# Substitutions in a minibinder against a Clostridium DUF1292 protein

The target is a DUF1292 domain-containing protein from Clostridium.

Target sequence: MEKVFSFRDENGNVVKYKVKEHVEVGKNEYVIMCPENSCANYEVFRFEKEELDLVEDSDELSRIKAVSKVL

Starting binder: SEEEFKEILKGSLEFARELAKEYGYEVYSVDPDSDDPEEVILFFRIVLRAFLRAVKKRGDEEVVRILRFLIEIIEDVREELIEIRRRRRERQ

Folding the sequences together gives this model.
Amino acid sequence: MEKVFSFRDENGNVVKYKVKEHVEVGKNEYVIMCPENSCANYEVFRFEKEELDLVEDSDELSRIKAVSKVL
Amino acid sequence: SEEEFKEILKGSLEFARELAKEYGYEVYSVDPDSDDPEEVILFFRIVLRAFLRAVKKRGDEEVVRILRFLIEIIEDVREELIEIRRRRRERQ
């Protein structure tokens, strides 16, 4: 099942993302997404109250990879 | 019921799409007629946060407040779906 989101970034460009996986690890929730035109490059976002934050911490990414089916 | 729940989500999705259109954003759909309300809710949770980030950059405080309210609503809706499904399992 393929879901595509489109939004305007900081530079005014329309960016499209596919949602590949939704997982919970501990008390946190994550979505794994890739740009529509470059889906070899997965990006992991953490749900916050009012944000989706890109996960860059290697230890956090390792915990997510342990449960992910796409990473 | 989940059918009533889907109608509320459908209305909320249409409202969010009209708001996005007014501010120059376009959301390519998850089909709002999806058989799984969890997928529709996930769509909302992602899209509303993306819109809020863009609107915060513009500094339109009224729209910021509206989007914050919508995020609170969709999180409450998510919690209600979880509770509905939990109670259904316990009755069986």

Every structure and outcome here comes from a prediction model, and no binding was measured.

## Mutant 1

Q: The starting binder is the first reference. Its Glu39 pairs with target Lys3, Phe43 rests on target Phe5, and Ile71 grazes target Lys49. Its Arg49 lies across target Phe47 and Glu50 to Leu52, hydrogen-bonding to the backbone of Glu48, Lys49 and Glu51. Is E39Y+F43L+R49Y+I71E predicted to improve, impair or maintain binding?

A: It likely impairs binding greatly. The model cannot place the binder with confidence, so there are no contacts to explain why.

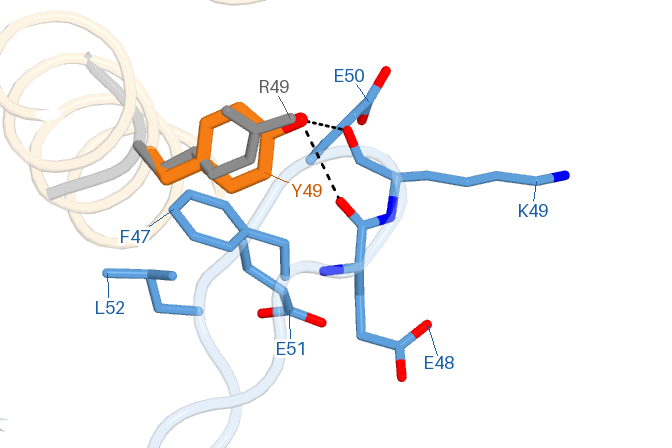
R49Y beside target Phe47 to Leu52, with the old side chain gray, the new one orange and the target's residues blue. The close-ups each come from a single predicted structure, whose polar contacts are dashed; the text goes by what most predictions agree on, which may be fewer bonds.

## Mutant 2

Q: Binder Arg49 bonds to the target's loop backbone, and Ile71 skims that loop. Does R49L+I71V help or hurt in the model?

A: It hurts. Val71 keeps its faint contact, and Leu49 covers the same residues as arginine but makes no hydrogen bonds. Some contacts elsewhere also go. The loop probably needs arginine's hydrogen-bond donors as well as its bulk.

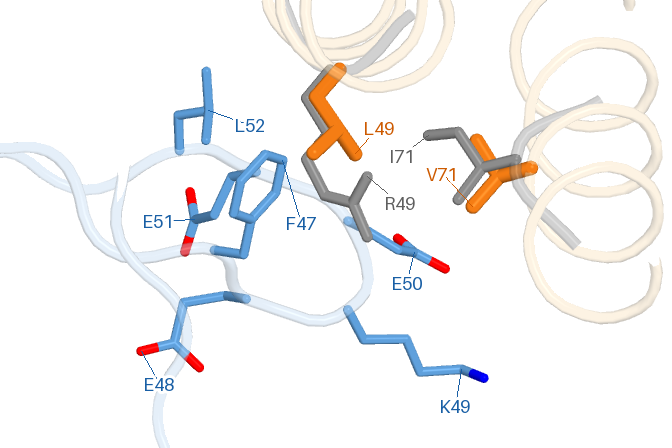
R49L and I71V near target Phe47 to Leu52.

## Mutant 3

Q: Binder Phe43 touches target Phe5, and Arg78 forms salt bridges with target Glu24 and Glu29. Would F43Y+R78S weaken the predicted grip?

A: No, it should hold steady, and the reference stays. Tyr43 meets target Lys3 and Val19 instead, while Ser78 makes no lasting contact. The salt bridges may be dispensable, or tyrosine may offset their loss.

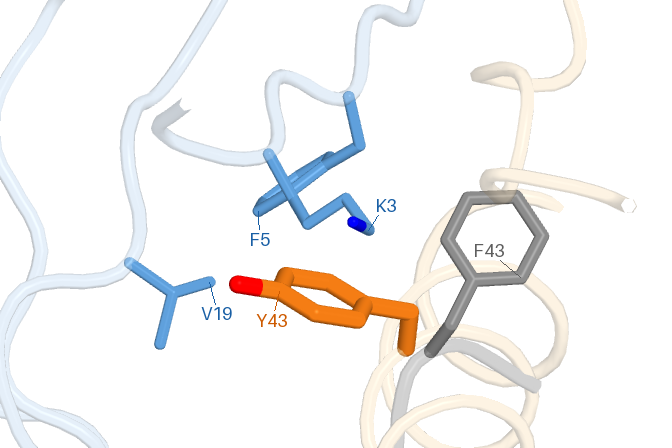
F43Y with target Lys3, Phe5 and Val19.

## Mutant 4

Q: Binder Val27 brushes target Ser6, Ala50 touches target Phe7, Arg58 has no steady partner, and Arg78 pairs with target Glu24 and Glu29. What is the expected effect of V27I+A50I+R58K+R78K?

A: It likely improves binding, and this mutant becomes the reference. Ile50 spans target Phe5 and Phe7, Lys58 reaches Glu10, Lys78 keeps Glu29, and Ile27 still only brushes Ser6. Binder Glu26 gains a backbone hydrogen bond with target Arg8. Fuller burial of the aromatic rings is a plausible reason, though no substitution is isolated.

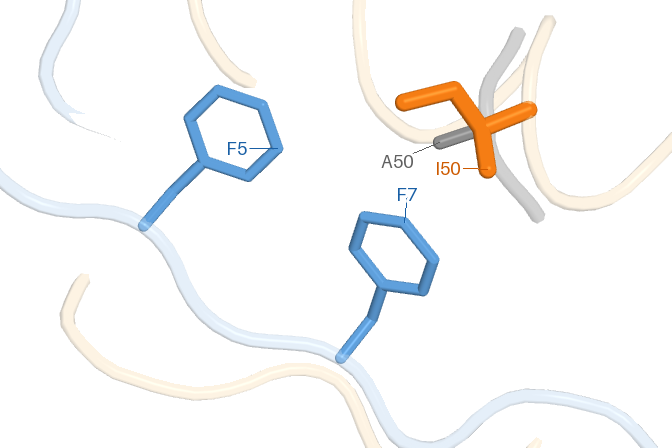
A50I with target Phe5 and Phe7.

## Mutant 5

Q: Binder Tyr28 bonds backbone to backbone with target Ser6, leans on Ser6 and Phe7, and hydrogen-bonds to Arg8. Binder Asp35 pairs with target Lys3. Does Y28G+D35F help or hurt predicted binding?

A: It hurts. Gly28 retains only the backbone bond, and Phe35 finds no steady partner. Giving up both side chains' contacts with nothing in return may explain the decline.

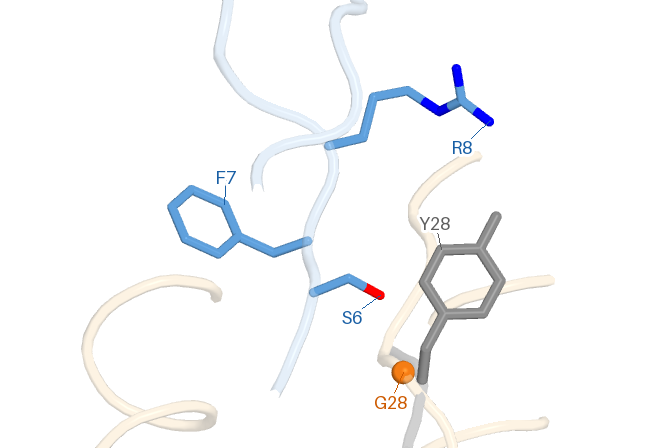
Y28G beside target Ser6, Phe7 and Arg8.

## Mutant 6

Q: Binder Ser1 and Ser34 make no lasting contact with the target. Would S1G+S34K loosen the modelled grip?

A: No, it should stay about the same, and neither substitution is kept. Gly1 and Lys34 also remain unengaged, which probably explains the indifference.

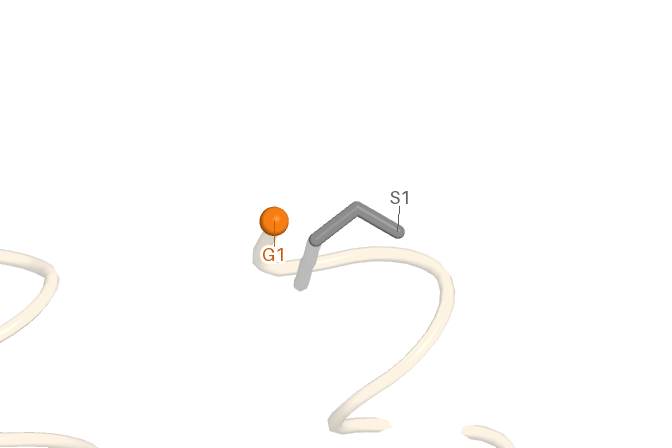
S1G, with no target residue close enough to draw.

## Mutant 7

Q: Binder Asp35 pairs with target Lys3, while Arg45 pairs with target Glu29 and rests on Phe47. Estimate the effect of D35F+R45M on binding.

A: It likely impairs it. Met45 keeps Phe47 but cannot form a salt bridge, and Phe35 has no steady contact. Binder Glu39 and Lys58 gain salt bridges with target Lys3 and Glu10, apparently too little to compensate.

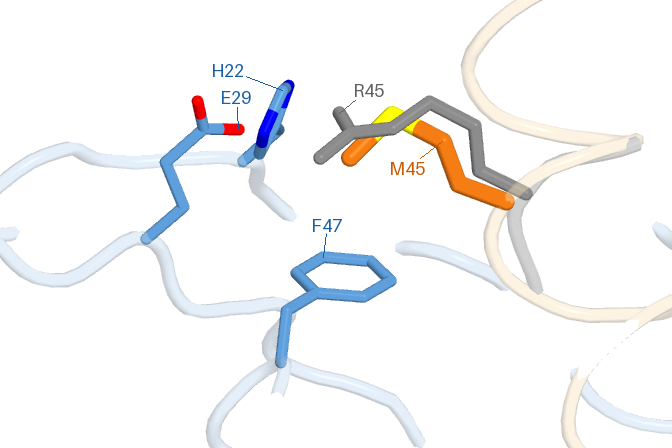
R45M near target His22, Glu29 and Phe47.

## Mutant 8

Q: Binder Arg45 engages target Glu29 and Phe47, and Arg68 forms a salt bridge with target Glu50. Is R45W+R68K expected to help or hurt?

A: It hurts badly in the prediction, which yields no reliable bound arrangement. Tryptophan is bulky and uncharged, so it may suit a site beside glutamate poorly, but no contacts are available to confirm this.

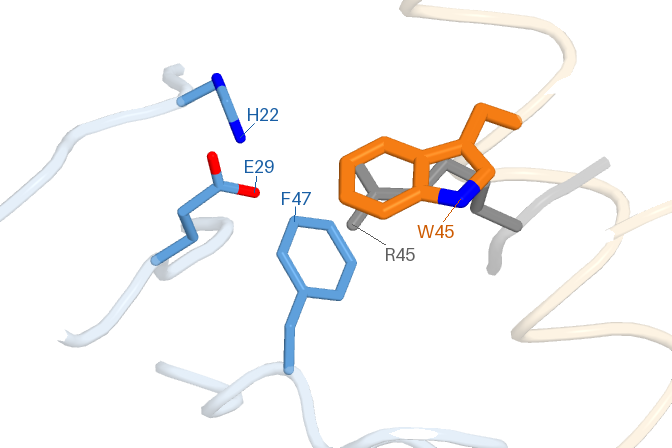
R45W near target His22, Glu29 and Phe47.

## Mutant 9

Q: Binder Ile27 grazes target Ser6, Asp35 pairs with target Lys3, Arg49 bonds to the target's loop, and Ile50 covers target Phe5 and Phe7. Would I27Y+D35W+R49V+I50Y weaken predicted binding?

A: Yes, greatly. Val49 loses the backbone bonds and target Phe47, and Tyr50 trades target Phe5 for Leu52. Trp35 touches Lys3 without a salt bridge, while Tyr27 stays marginal. The lost arginine is a likely contributor.

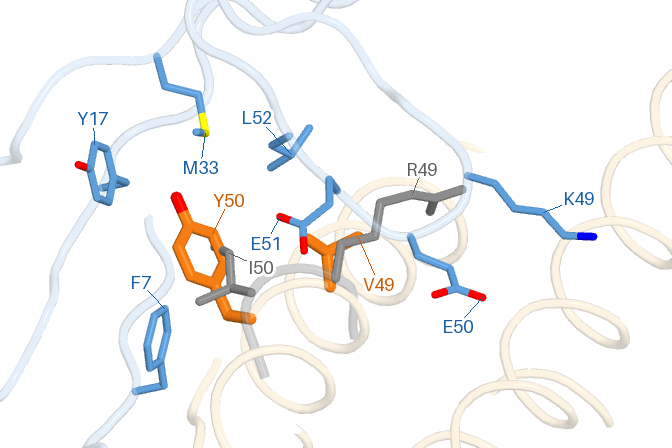
R49V and I50Y near target Phe7, Tyr17, Met33 and Lys49 to Leu52.

## Mutant 10

Q: Binder Tyr28 contacts target Ser6, Phe7 and Arg8, and Phe43 touches target Lys3, Phe5 and Val19. Is Y28G+F43L likely to improve, impair or maintain binding?

A: It likely improves it, giving a new reference. Gly28 keeps the Ser6 backbone bond, and Leu43 keeps Lys3 and Val19. Binder Tyr25 and Ile27 settle onto target Phe7, and Glu39 replaces Asp35 as the salt-bridge partner of Lys3. Smaller side chains may let the surfaces fit better. Both substitutions appeared in poorer mutants, so their context seems to matter.

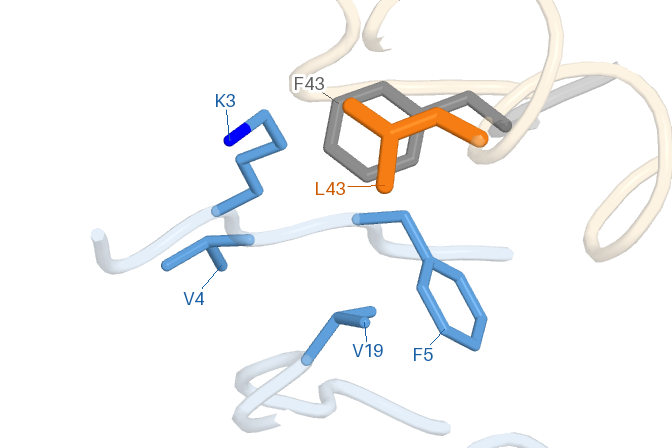
F43L with target Lys3, Val4, Phe5 and Val19.

## Mutant 11

Q: Binder Glu26 holds target Arg8 through a backbone bond and a salt bridge, and binder Leu52 touches target Glu50. Does E26V+L52M help or hurt the computed binding?

A: It hurts. Met52 keeps Glu50, but Val26 merely rests against Arg8. Nearby, binder Tyr25 loses target Asp9 and Glu10, and Ile27 loses Phe7. Despite gains elsewhere, this suggests that Glu26 steadies the binder's loop on the target's strand.

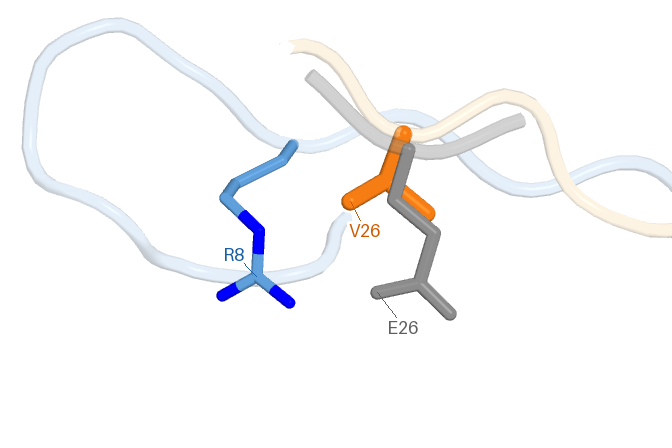
E26V with target Arg8.

## Mutant 12

Q: Binder Gly28 bonds to the backbone of target Ser6, and Arg49 to that of target Glu48, Lys49 and Glu51. Would G28L+R49Q be expected to hurt the grip?

A: Yes, predicted binding is much weaker. Leu28 loses the Ser6 bond. Gln49 still bonds to Glu48 and Glu51 but misses target Lys49 and Leu52. Being shorter and neutral, glutamine probably imitates arginine only in part.

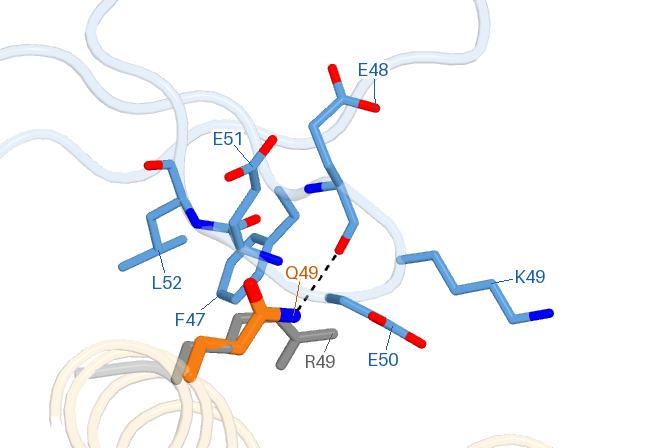
R49Q beside target Phe47 to Leu52.

## Mutant 13

Q: Binder Leu43 sits against target Lys3 and Val19, and Phe51 against target Phe7. Estimate how L43Y+F51M affects binding.

A: It likely impairs it. Tyr43 shifts to target Phe5, Met51 makes no steady contact, and binder Glu26 loses its backbone bond to Arg8. Tyrosine at 43 was tolerated in mutant 3, so the lost aromatic contact or the changed surroundings may be responsible.

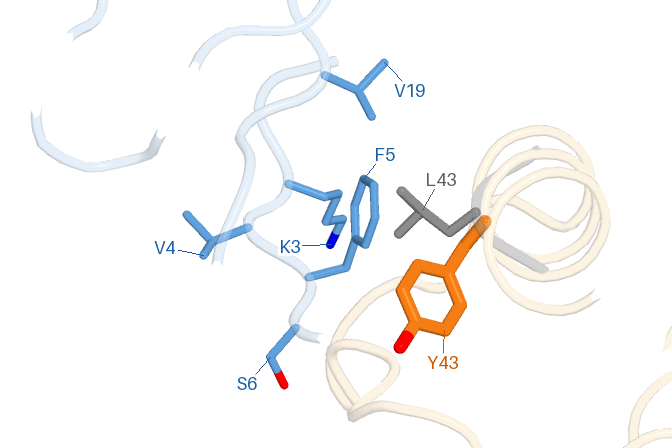
L43Y with target Lys3 to Ser6 and Val19.

## Mutant 14

Q: Binder Leu43 touches target Lys3 and Val19, and Ile46 nestles among target Phe5, Val19, Val31, Met33 and Phe47. Does L43F+I46L help or hurt in the prediction?

A: It hurts greatly. Phe43 moves to Phe5. Leu46 gains target Leu52 but loses Phe5, Val19 and Met33. Earlier references carried Phe43, so suspicion falls on leucine, whose different branching may fit this hydrophobic patch poorly.

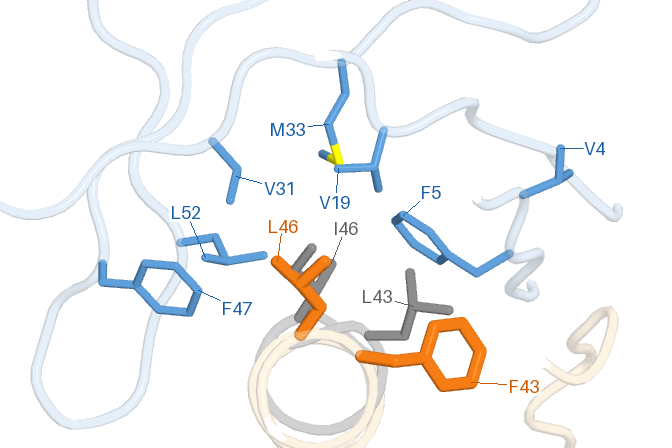
I46L and L43F among target Phe5, Val19, Val31, Met33, Phe47 and Leu52.

## Mutant 15

Q: Binder Gly28 bonds to target Ser6, and Lys78 pairs with target Glu29. Would G28M+K78H weaken the modelled grip?

A: Yes, it would. Met28 keeps the backbone bond and adds contact with target Ser6 and Val14, while His78 only grazes Glu29. The lost salt bridge is a doubtful explanation, since mutant 3 managed without it.

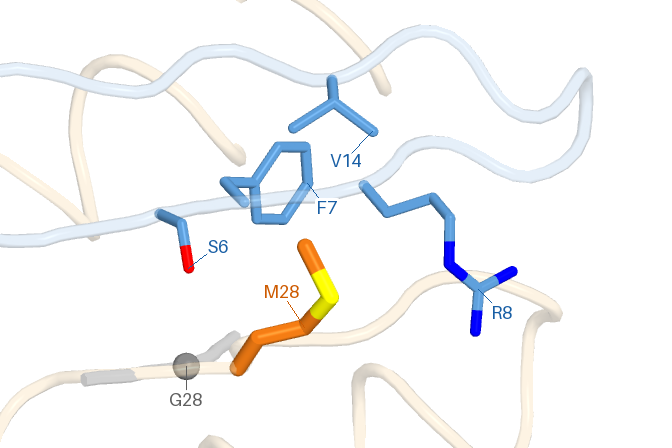
G28M near target Ser6, Phe7, Arg8 and Val14.

## Mutant 16

Q: Binder Val30 lightly touches target Val4 and Phe5, and Asp35 currently has no steady partner. Is V30I+D35F predicted to improve, impair or maintain binding?

A: It likely improves it, and this becomes the reference. Ile30 has no lasting target contact, but Phe35 lies against target Met1, Glu2 and Lys3. Unlike in mutants 5 and 7, D35F now sacrifices no salt bridge and finds a surface to cover. Ile30 may help position it.

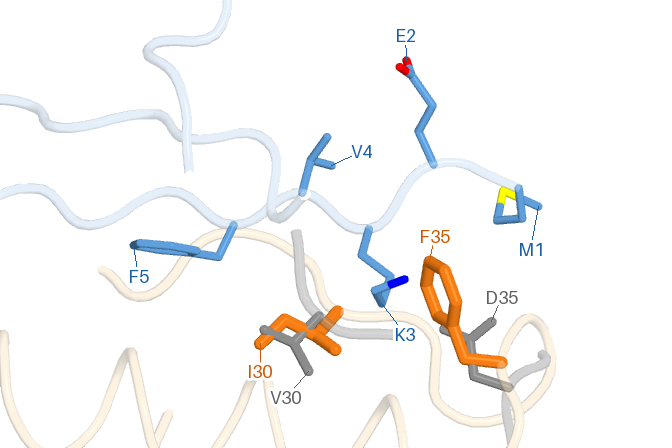
D35F and V30I beside target Met1 to Phe5.

## Mutant 17

Q: Binder Glu39 pairs with target Lys3, and Arg49 bonds to the target's loop backbone. Does E39Y+R49H help or hurt predicted binding?

A: It hurts greatly. Tyr39 touches Lys3 without a salt bridge. His49 reaches target Phe47, Glu50 and Glu51 but makes no backbone bonds. Both sites keep surface contact while losing polar interactions, the probable cost.

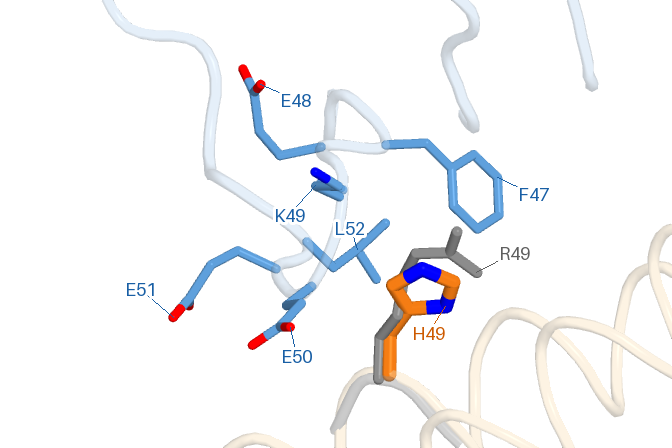
R49H beside target Phe47 to Leu52.

## Mutant 18

Q: Binder Leu43 touches target Lys3 and Val19, and Lys56 pairs with target Glu50 and Glu51. Would L43K+K56L hurt the computed grip?

A: Yes, severely. Lys43 keeps only Lys3, Leu56 has no steady contact, and binder Phe35 leaves the target's N-terminus. Placing a positive charge beside a lysine and removing one from beside glutamates probably both count against it.

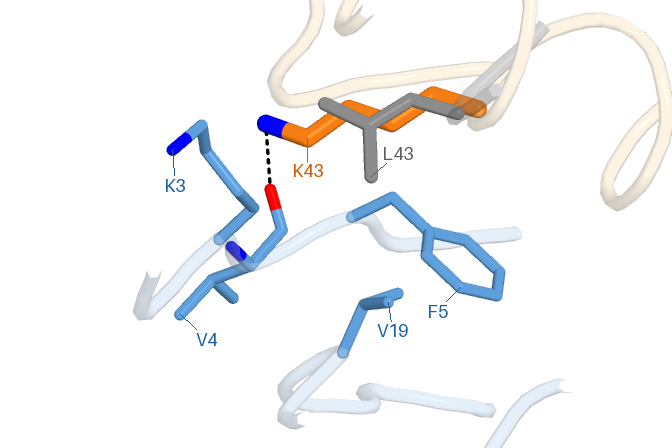
L43K with target Lys3, Val4, Phe5 and Val19.

## Mutant 19

Q: Binder Glu39 pairs with target Lys3, and Arg53 with target Glu51 and Asp53. Binder Leu52 and Arg68 both contact target Glu50, the arginine through a salt bridge. Estimate the effect of E39K+L52I+R53K+R68K on binding.

A: It likely impairs it greatly. Lys68 preserves its salt bridge, but Lys53 loses its partners and Ile52 scarcely reaches Glu50. Lys39 faces the like charge of Lys3, and that repulsion may be why binder Phe35 again loses its contacts.

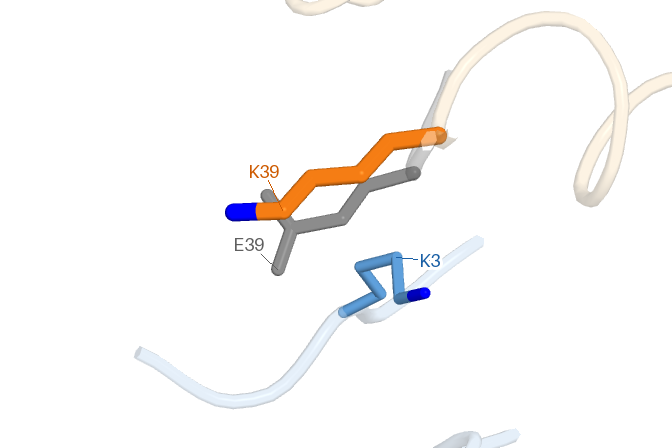
E39K with target Lys3.

## What the predictions favor

The best design is mutant 16, predicted to bind far better than the start, with a confidently modelled interface. It carries V27I+Y28G+V30I+D35F+F43L+A50I+R58K+R78K.

Final binder: SEEEFKEILKGSLEFARELAKEYGYEIGSIDPDSFDPEEVILLFRIVLRIFLRAVKKKGDEEVVRILRFLIEIIEDVKEELIEIRRRRRERQ

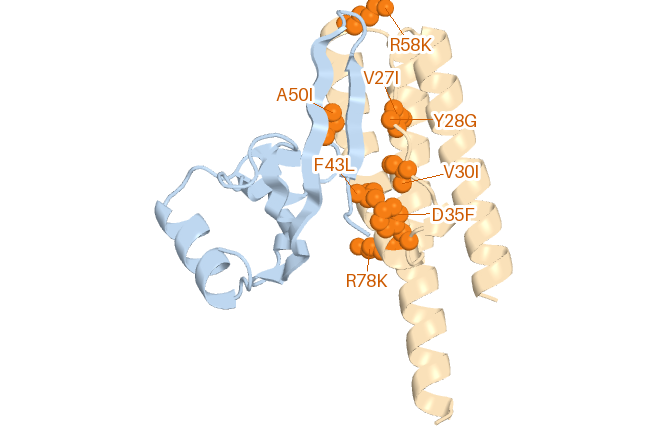
The final complex, with the target pale blue, the binder pale orange and side chains that differ from the start as orange spheres.

The predictions favor a hydrophobic center on the binder's second helix. Ile46 fits among target Phe5, Val19, Val31, Met33 and Phe47, flanked by Leu42 and Leu43. Val47 and Ile50 cover target Phe5 and Phe7, and Phe51 adds to the cover on Phe7.

Beside the target's acidic loop, they favor arginine at binder position 49, with the reach and donors to bond to the backbone. Every mutant replacing it fares worse, although each carries other substitutions too. Binder Arg45, Arg53, Lys56 and Arg68 supply positive charge for target Glu29, Glu50, Glu51 and Asp53.

Along the target's first strand, they favor backbone pairing through binder Glu26 and Gly28, with acidic side chains at 26 and 39 facing target Arg8 and Lys3. Binder Phe35 appears useful only where it can lie against the N-terminus.

The modelled results argue against lysine near target Lys3, leucine at binder position 46, and trading the charged residues at 26, 39, 45, 49 or 56 for hydrophobic ones.